# Reshaping a minibinder against a Winogradskyella adhesin domain-containing protein

The starting design is a 65-residue minibinder that lays two helices and their connecting loop against an adhesin domain-containing protein from Winogradskyella.

Starting binder: MSEMERQARQFRRILRRLWRELLARKAAAGEPVPPPDGGEPSPQEREDLRQVYRAAYREFKREQQ

Target: MQCTLYILKSWDINFKTFLFFGFIGFSVFSFGQNKAKNIFSSNNISEIIIDGDQIFSIKVTTEKSETITINSVSDGDYGNDYQVISKVKDKQLFVALNRISVEKIPDDKRNAHKVVAAALEIKIPESLNLSVKSDVGSVEAKGRFNEIKFNLLQGGCTIDGTAQLATIKTVDGNIFVRTKNAIIQTDSHHGLVDFPSDMLGFNVWRLTTNGGNITVKKIEQ

In silico complex, binder last:
Amino acid sequence: MQCTLYILKSWDINFKTFLFFGFIGFSVFSFGQNKAKNIFSSNNISEIIIDGDQIFSIKVTTEKSETITINSVSDGDYGNDYQVISKVKDKQLFVALNRISVEKIPDDKRNAHKVVAAALEIKIPESLNLSVKSDVGSVEAKGRFNEIKFNLLQGGCTIDGTAQLATIKTVDGNIFVRTKNAIIQTDSHHGLVDFPSDMLGFNVWRLTTNGGNITVKKIEQ
Amino acid sequence: MSEMERQARQFRRILRRLWRELLARKAAAGEPVPPPDGGEPSPQEREDLRQVYRAAYREFKREQQ
């Protein structure tokens, strides 16, 4: 909500706050969907923290850039109930789906509005920390990271790239990793585990699942 | 319309259909149906939504091929 309304108010009201966070946000309303594109300076941001609740698709890519770009959509009844928001605190950028209004719904439509579909695509500079917590849905990460930490219940992930340290936990979700220069440590209770025994390096990847499959492939040079 | 927008609309349609189907099955079986929206979901409703979300995601992925 605050980002959506800021186009008119925050630009006029608090220039110092705008500079401190390096935050510029624009929201575009489309029929039945709420869309947003937010662009930040990455100054004073070292970690991206995503609460993936009710977001069915999270895609994070790195670029050689000093800018963080967040593209989002939410699609629910009436188009205005939910929006992906972001907040900077202590060098951390927090991203989550948030309910922007509470409106009474006629009884004849009572349960249709309980479902929302939201998707998130984020472009960040290389070598930041990335943390995602999610229940259901896919998490895809591509590029060069410093540290990755995923805590997923029923959702799975695909990671294509590098990190000095990766800690990936799922309950039911599959873990697919394509990486290099890493020691792979796996723990799976009921799933298949397939990773190259000859991959070496200083990076450490810890992959844990209860019921998912773990697949690791080398990035060929 | 962007690919992300199209995917969200597609996923939403699957979600709505599966949620409505679940509610219809509960009603036909004489099971409790979640109350109208206006409060926090019960533990059972949260689990039902989670199951529907998982089923919708699988169907969505099959359609993406």

The binder's first helix rests Met4, Ala8, Phe11 and Leu15 on a nonpolar patch that includes target Phe56, Val73, Val115, Ala117 and Ala119, with salt bridges alongside. Its second helix reaches the target loops around Val136 and Gln154. All structures and binding effects here are computed predictions, not experimental measurements.

Each candidate edits the running best, initially the starting design, and its edits carry forward only if it takes over that role.

## 1. Glu5→Ile and Glu45→Asn

Binder Glu5 and Glu45 form salt bridges with target Lys35 and Lys114, respectively. Does this variant bind more tightly than the running best?

Result: No, predicted binding is essentially unchanged. Ile5 still touches target Lys35, but both bridges vanish, suggesting that neither is essential.

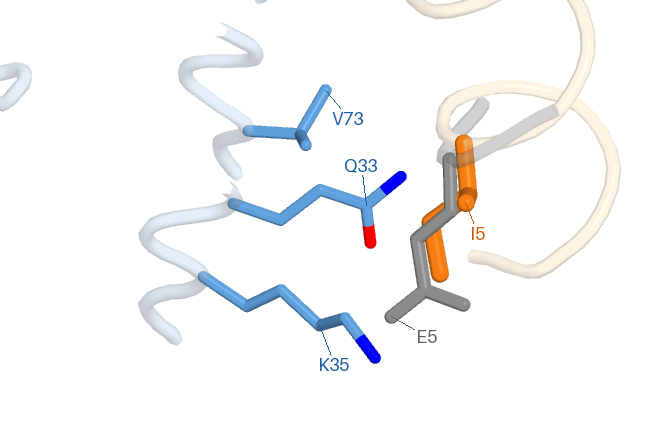
Glu5→Ile near target Gln33, Lys35 and Val73, with the old side chain gray, the new one orange and target residues blue. Dashes in these pictures mark polar contacts in a single prediction; the discussion ignores those that don't recur across predictions.

## 2. Ala8→Val and Arg54→Val

Binder Ala8 sits against target Phe56 and Val73, while Arg54, in the second helix, hydrogen-bonds to target Gln154. Is the binder improved by two valines?

Result: It appears so in the prediction, and this becomes the running best. Val8 additionally reaches target Ala117 and Ala119, and Val54 touches target Gln154 without the hydrogen bond. Fuller packing of the nonpolar patch is a plausible reason, though neither edit is tested alone.

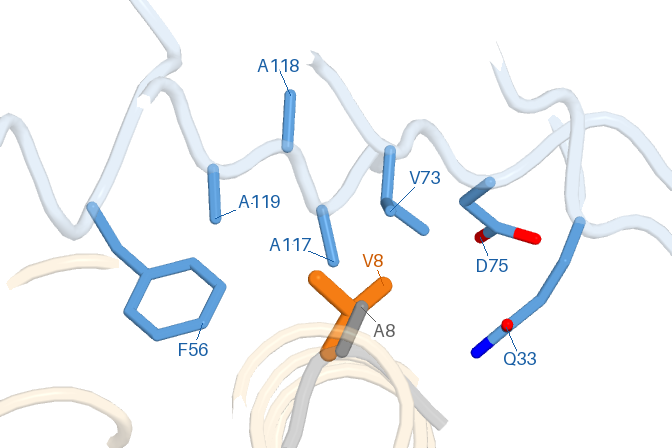
Ala8→Val among target Phe56, Val73, Ala117 and Ala119.

## 3. Asp37→Trp and Tyr53→Phe

Binder Asp37, in the loop, grazes target Arg110 and Lys114. Binder Tyr53 hydrogen-bonds to the backbone of target Val116. Do these edits favour or disfavour complex formation?

Result: Neither; predicted formation is about the same. Trp37 makes only glancing contact. Phe53 lacks the hydroxyl for the hydrogen bond but meets target Phe56, which may compensate.

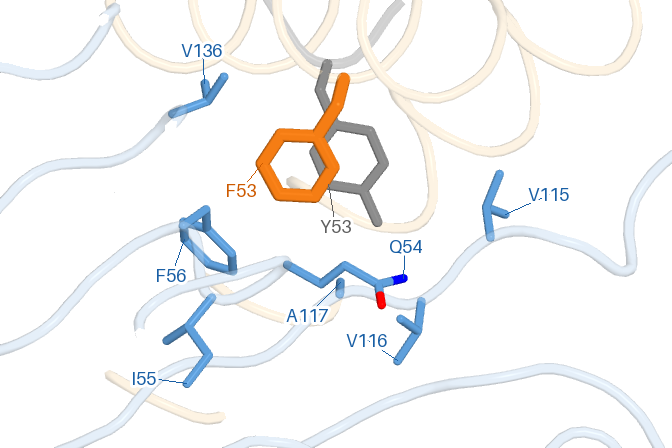
Tyr53→Phe near target Gln54, Phe56, Val116 and Val136.

## 4. Met1→Trp and Arg50→Tyr

Binder Met1 has no lasting contact, and binder Arg50 pairs with target Asp135. Would dropping this candidate mean missing a better binder?

Result: No, it is predicted to bind about the same. Trp1 lies against target residues including Lys35 and Val73, while Tyr50 trades the salt bridge for contact with target Val136. Gains and losses may cancel.

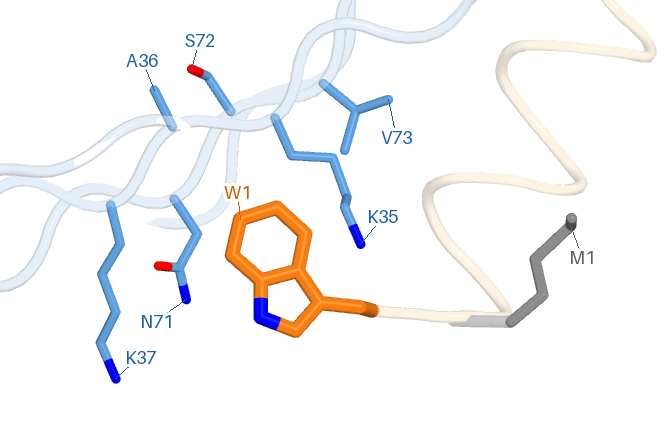
Met1→Trp near target Lys35, Lys37, Asn71 and Val73, with the old binder overlaid on the new pose.

## 5. Glu5→Asp and Gln7→Phe

Binder Glu5 engages target Gln33 and Lys35, while binder Gln7 only brushes target Phe56 and Ser57. Are these edits harmful or helpful to the complex?

Result: Harmful, by prediction. Asp5 keeps the salt bridge to target Lys35 but loses its packing there and its backbone hydrogen bond to target Gln33. Phe7 gains contact with target Phe56. Either edit could be responsible.

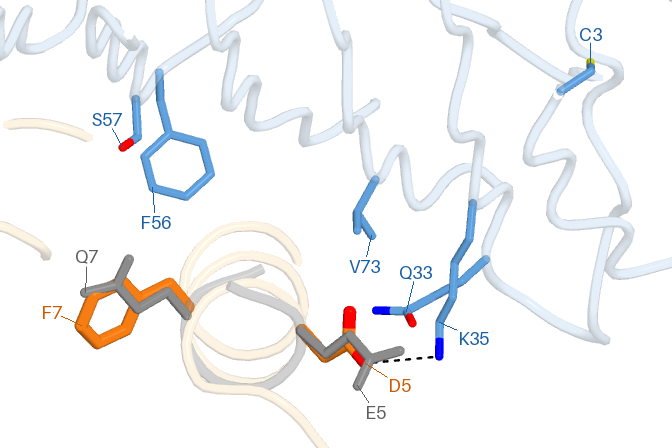
Glu5→Asp and Gln7→Phe near target Gln33, Lys35 and Phe56.

## 6. Glu5→Asp and Leu23→Lys

Binder Glu5 pairs with target Lys35, and Leu23, far along the same helix, rests on target Asn111. Does this variant bind more tightly than the running best?

Result: No, modelled binding hardly changes. Asp5 retains the bridge, and Lys23 hydrogen-bonds to the backbone of target Asn111. Tolerance of aspartate here casts suspicion on binder Phe7 in the previous candidate, unless Lys23 masks a cost.

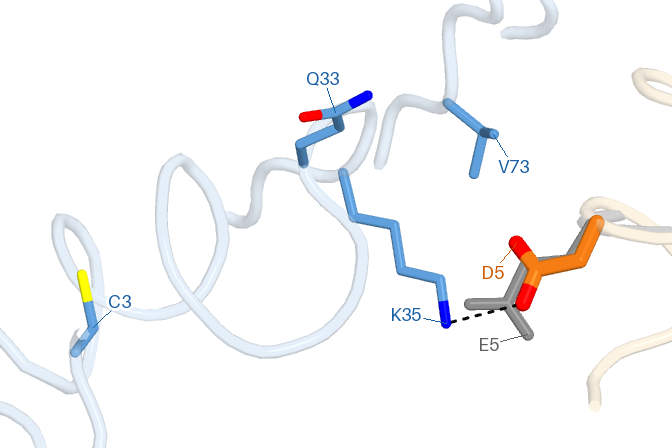
Glu5→Asp beside target Gln33, Lys35 and Val73.

## 7. Met4→Val and Val54→Ile

Binder Met4 spans two target strands, at Asn71 to Val73 and Ala119 to Glu121. Binder Val54 touches target Gln154. Do these edits improve the binder?

Result: It appears not; predicted binding worsens. Val4 scarcely reaches the strands, although Ile54 adds contact with target Val136. The likeliest explanation is that valine is too short to replace methionine.

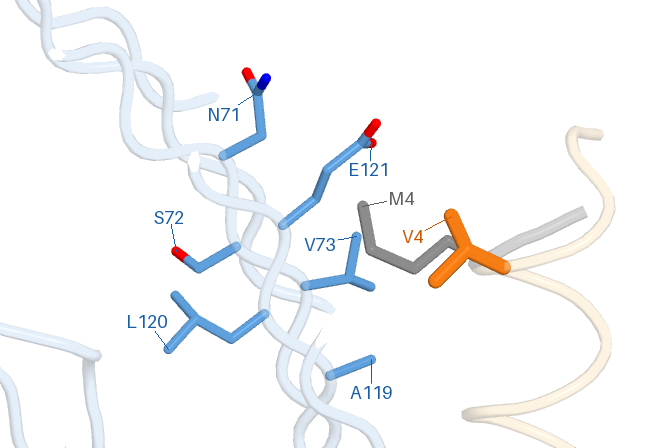
Met4→Val near target Asn71, Val73, Ala119 and Glu121.

## 8. Met4→Ser and Glu5→Met

Binder Met4 covers those same strands, and its neighbour Glu5 pairs with target Lys35. Is complex formation favoured or disfavoured by these edits?

Result: Strongly disfavoured in the prediction. Ser4 hydrogen-bonds to target Glu121 but gives up the broad packing. Met5 touches target Gln33, Lys35 and Val73 without a salt bridge. Since candidate 1 tolerates losing that bridge, the small polar residue at position 4 is the stronger suspect.

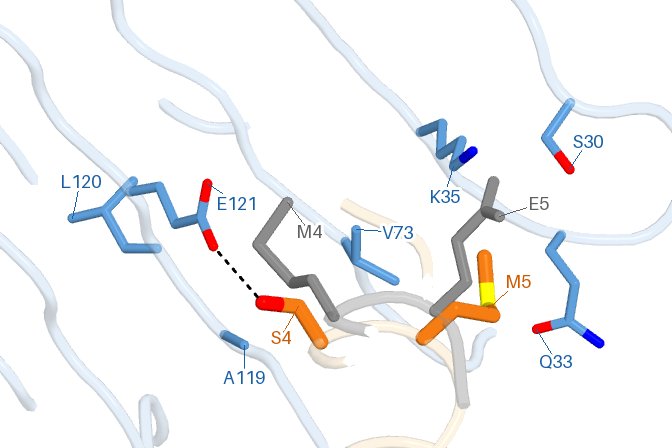
Met4→Ser and Glu5→Met near target Lys35, Val73 and Glu121.

## 9. Leu23→Asn and Asp37→Phe

Binder Leu23 contacts target Asn111, while binder Asp37 skims target Arg110 and Lys114. Would leaving this pair off the panel mean missing a better binder?

Result: No, expected binding is about the same. Asn23 holds no steady contact and Phe37 only grazes the target, so the leucine's packing probably contributes little.

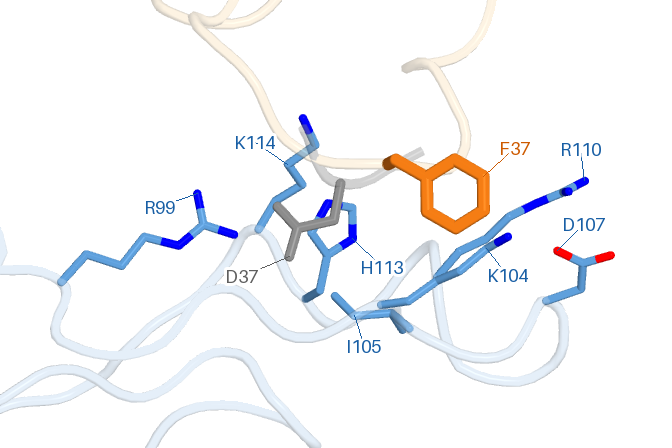
Asp37→Phe near target Ile105, Arg110 and Lys114.

## 10. Phe11→Met and Leu49→Ala

Binder Phe11 lies against target Phe56 and Ala117, and binder Leu49 against target Lys114. Do these edits harm or help the complex?

Result: Neither; the computed effect is roughly neutral. Ala49 loses contact, while Met11 keeps both partners, suggesting that a flexible nonpolar chain can stand in for the ring.

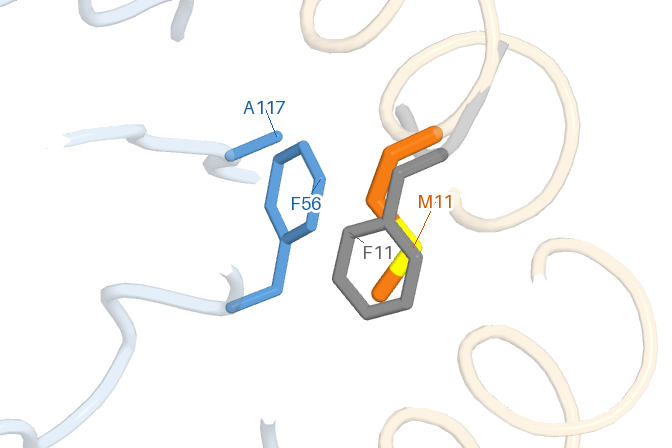
Phe11→Met beside target Phe56 and Ala117.

## 11. Leu23→Met and Leu49→Lys

These binder leucines touch target Asn111 and Lys114, respectively. Does the edited binder hold the target more tightly than the running best?

Result: No, predicted binding stays much the same. Met23 makes only faint contact, and Lys49 adds a hydrogen bond to the backbone of target Lys114. Both positions seem permissive.

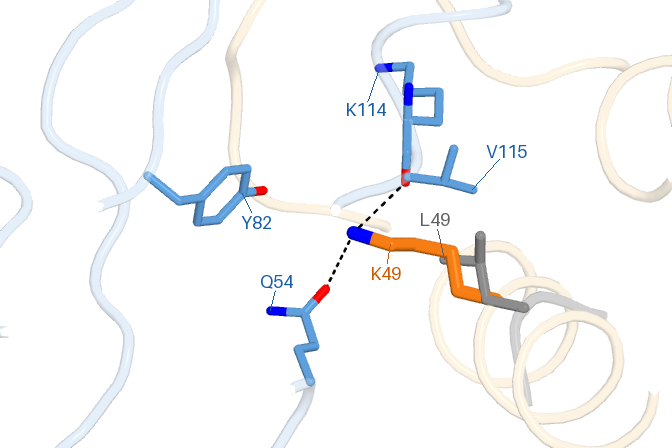
Leu49→Lys near target Lys114 and Val115.

## 12. Asp37→Gly and Tyr53→Arg

Binder Asp37 hardly meets the target. Binder Tyr53 contacts target Gln54, Val115 and Val136 and bonds to the target's Val116 backbone. Is the binder improved by these edits?

Result: It appears so; predicted binding improves, and this becomes the running best. The Gly37 backbone hydrogen-bonds to target Lys114, while Arg53 preserves the Val116 bond and much of the packing. Glycine may let the loop settle closer, and arginine may suit the nearby acidic target Asp135, but their contributions cannot be separated.

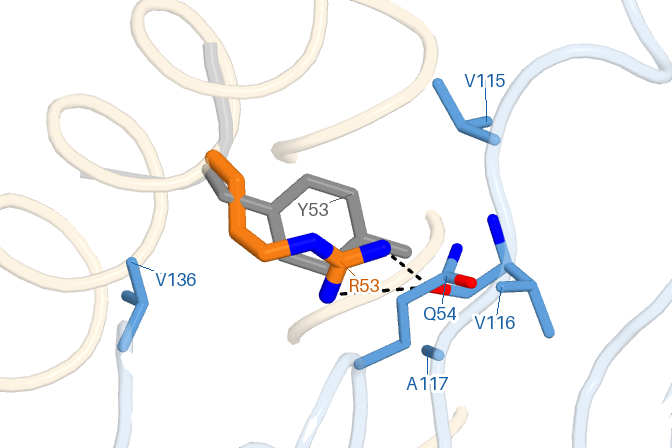
Tyr53→Arg near target Gln54, Val116 and Val136.

## 13. Arg12→Met and Arg53→Ile

Binder Arg12 forms salt bridges with target Asp75 and Asp77, and binder Arg53 bonds to the backbone of target Val116. Does replacing both favour or disfavour complex formation?

Result: Formation is predicted to be disfavoured. Met12 and Ile53 still pack against the target, but those polar links disappear. Candidate 3 tolerates losing the Val116 bond, so the missing charge pairs may matter more.

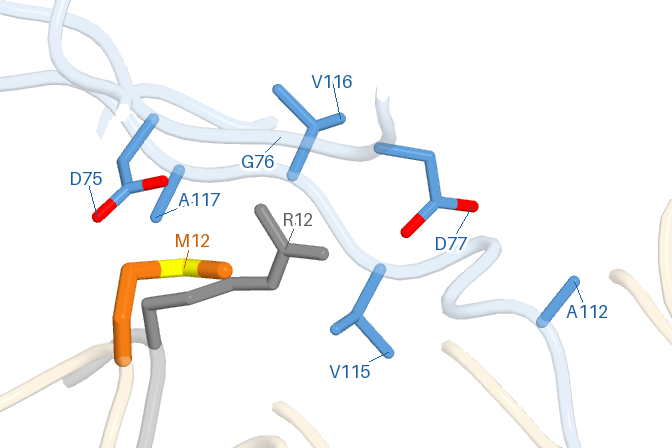
Arg12→Met near target Asp75, Asp77, Val115 and Ala117.

## 14. Arg9→Tyr and Phe11→Ile

Binder Arg9 brushes target Gln33 and Asp75, while binder Phe11 rests on target Phe56 and Ala117. Would discarding this candidate mean missing a better binder?

Result: No, drop it; predicted binding declines sharply. Tyr9 stays marginal and Ile11 keeps the same partners, so local contacts do not explain the fall. Elsewhere, binder Arg53 leaves target Val116 and replaces binder Arg50 at target Asp135. Branched isoleucine may fit the helix less well than phenylalanine or methionine, though losing Arg9 could also matter.

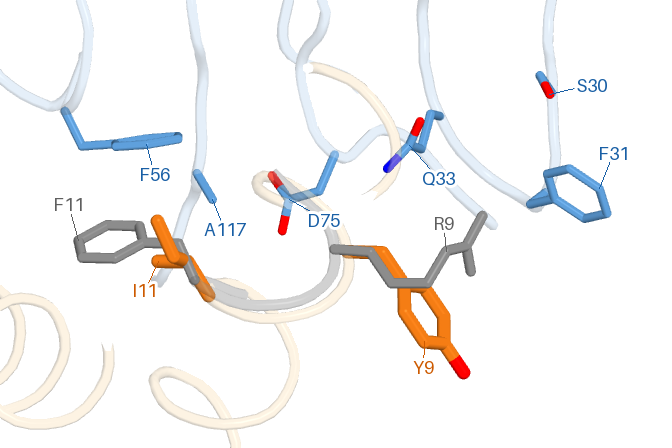
Phe11→Ile and Arg9→Tyr near target Gln33, Phe56, Asp75 and Ala117.

## 15. Met1→Glu and Gly38→Pro

Binder Met1 has no stable partner, and the backbone of binder Gly38 hydrogen-bonds to target Arg99. Are these edits harmful or helpful?

Result: Neither; they are modelled as roughly neutral. Glu1 stays free and Pro38 loses the bond, which therefore seems dispensable.

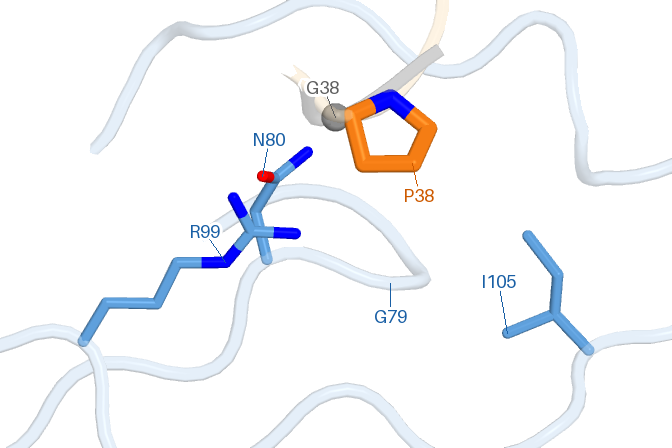
Gly38→Pro near target Arg99 and Ile105.

## 16. Val8→Arg and Leu15→Trp

Binder Val8 sits amid the nonpolar patch, and binder Leu15 covers target Val115 and Ala117. Does this variant bind more tightly than the running best?

Result: No; predicted binding is far weaker. Arg8 gains a salt bridge with target Asp75, but Trp15 loses target Ala117, and binder Met4 loses target Asn71, Val73 and Glu121. The bulkier side chains probably disturb the seating of the helix.

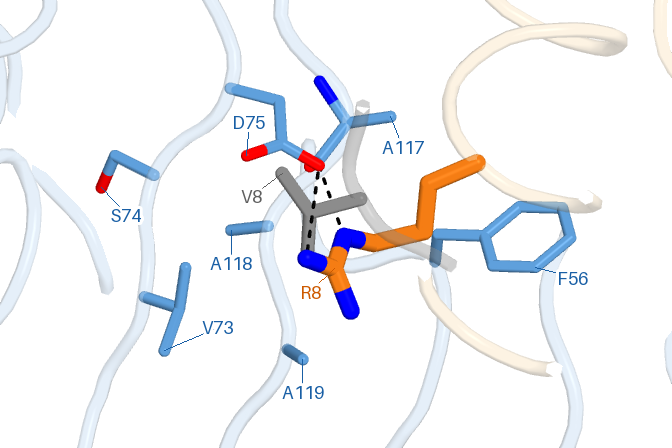
Val8→Arg among target Phe56, Val73, Asp75 and Ala117.

## 17. Met1→Glu and Trp19→Tyr

Binder Met1 is unengaged, while binder Trp19 bonds to the backbone of target Asn111 and leans on target Lys114 and Val115. Do these edits improve the binder?

Result: It appears not; the prediction barely moves. Glu1 finds no partner. Tyr19 loses the bond but touches target His113 and Val115, so a smaller aromatic ring may suffice.

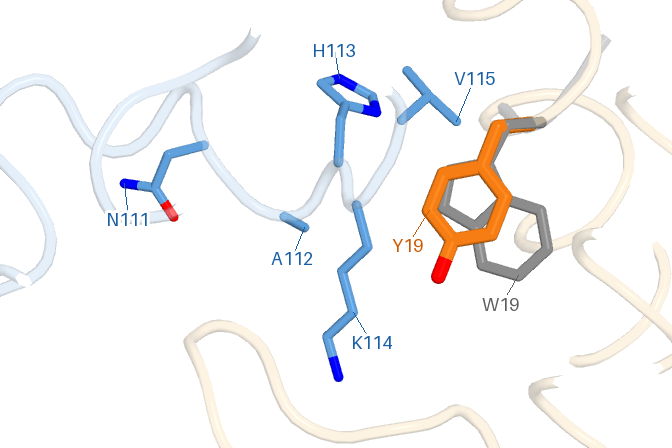
Trp19→Tyr near target Asn111, His113 and Val115.

## 18. Met1→Glu and Tyr57→Phe

Binder Met1 lacks steady contact, and binder Tyr57 lies over target Val136, Gly137, Ser138 and Gly155. Is complex formation favoured or disfavoured by these edits?

Result: Neither; computed formation is essentially unaffected. Glu1 remains free, and Phe57 keeps those contacts except target Gly155, suggesting that the hydroxyl adds little.

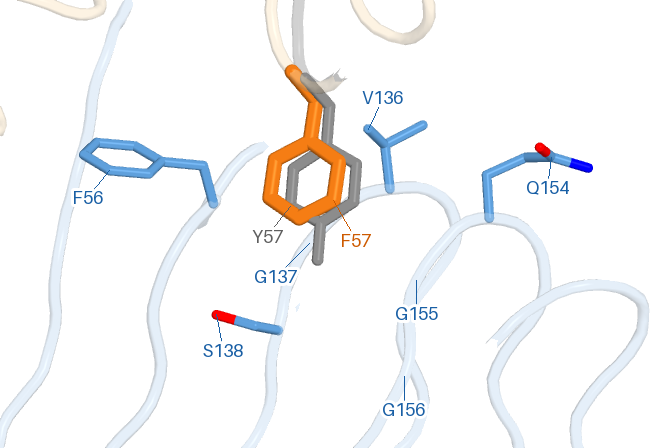
Tyr57→Phe near target Val136, Gly137, Ser138 and Gly155.

## The final design and what this target wants

The overall best is candidate 12, which carries Ala8→Val, Asp37→Gly, Tyr53→Arg and Arg54→Val. It is predicted to bind far better than the starting design, with a confidently modelled interface.

Final binder: MSEMERQVRQFRRILRRLWRELLARKAAAGEPVPPPGGGEPSPQEREDLRQVRVAAYREFKREQQ

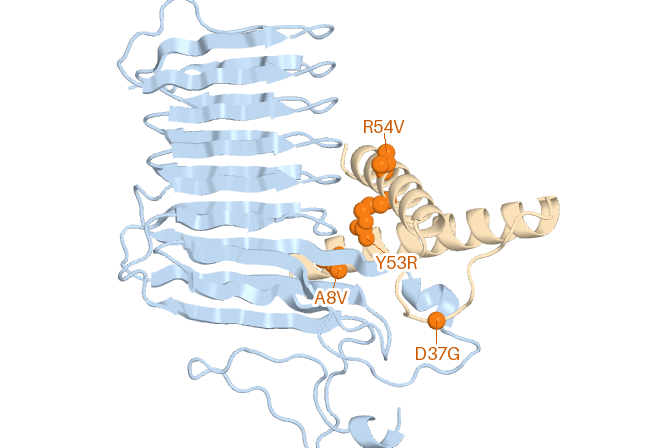
The whole final complex, with the target pale blue, the binder pale orange and side chains that differ from the start as orange spheres.

Because the edits come in pairs, preferences at single positions are inferences. The predictions favour a first helix fitted closely to the target's nonpolar patch, with a long methionine at binder position 4, a compact valine at 8, phenylalanine or methionine at 11 and leucine at 15. Beside these, they favour keeping binder Arg12 opposite target Asp75 and Asp77.

Further along the binder, they favour glycine at 37 together with arginine at 53, and accept valine at 54 and either aromatic residue tried at 19 and 57. Binder positions 1, 23, 38, 45 and 49 look tolerant, and added contacts there bring no clear predicted gain.

The changes to avoid, as modelled, are shortening position 4, crowding 8 and 15, and making 12 and 53 both nonpolar. Phenylalanine at 7 is also suspect, as is isoleucine at 11 combined with tyrosine at 9.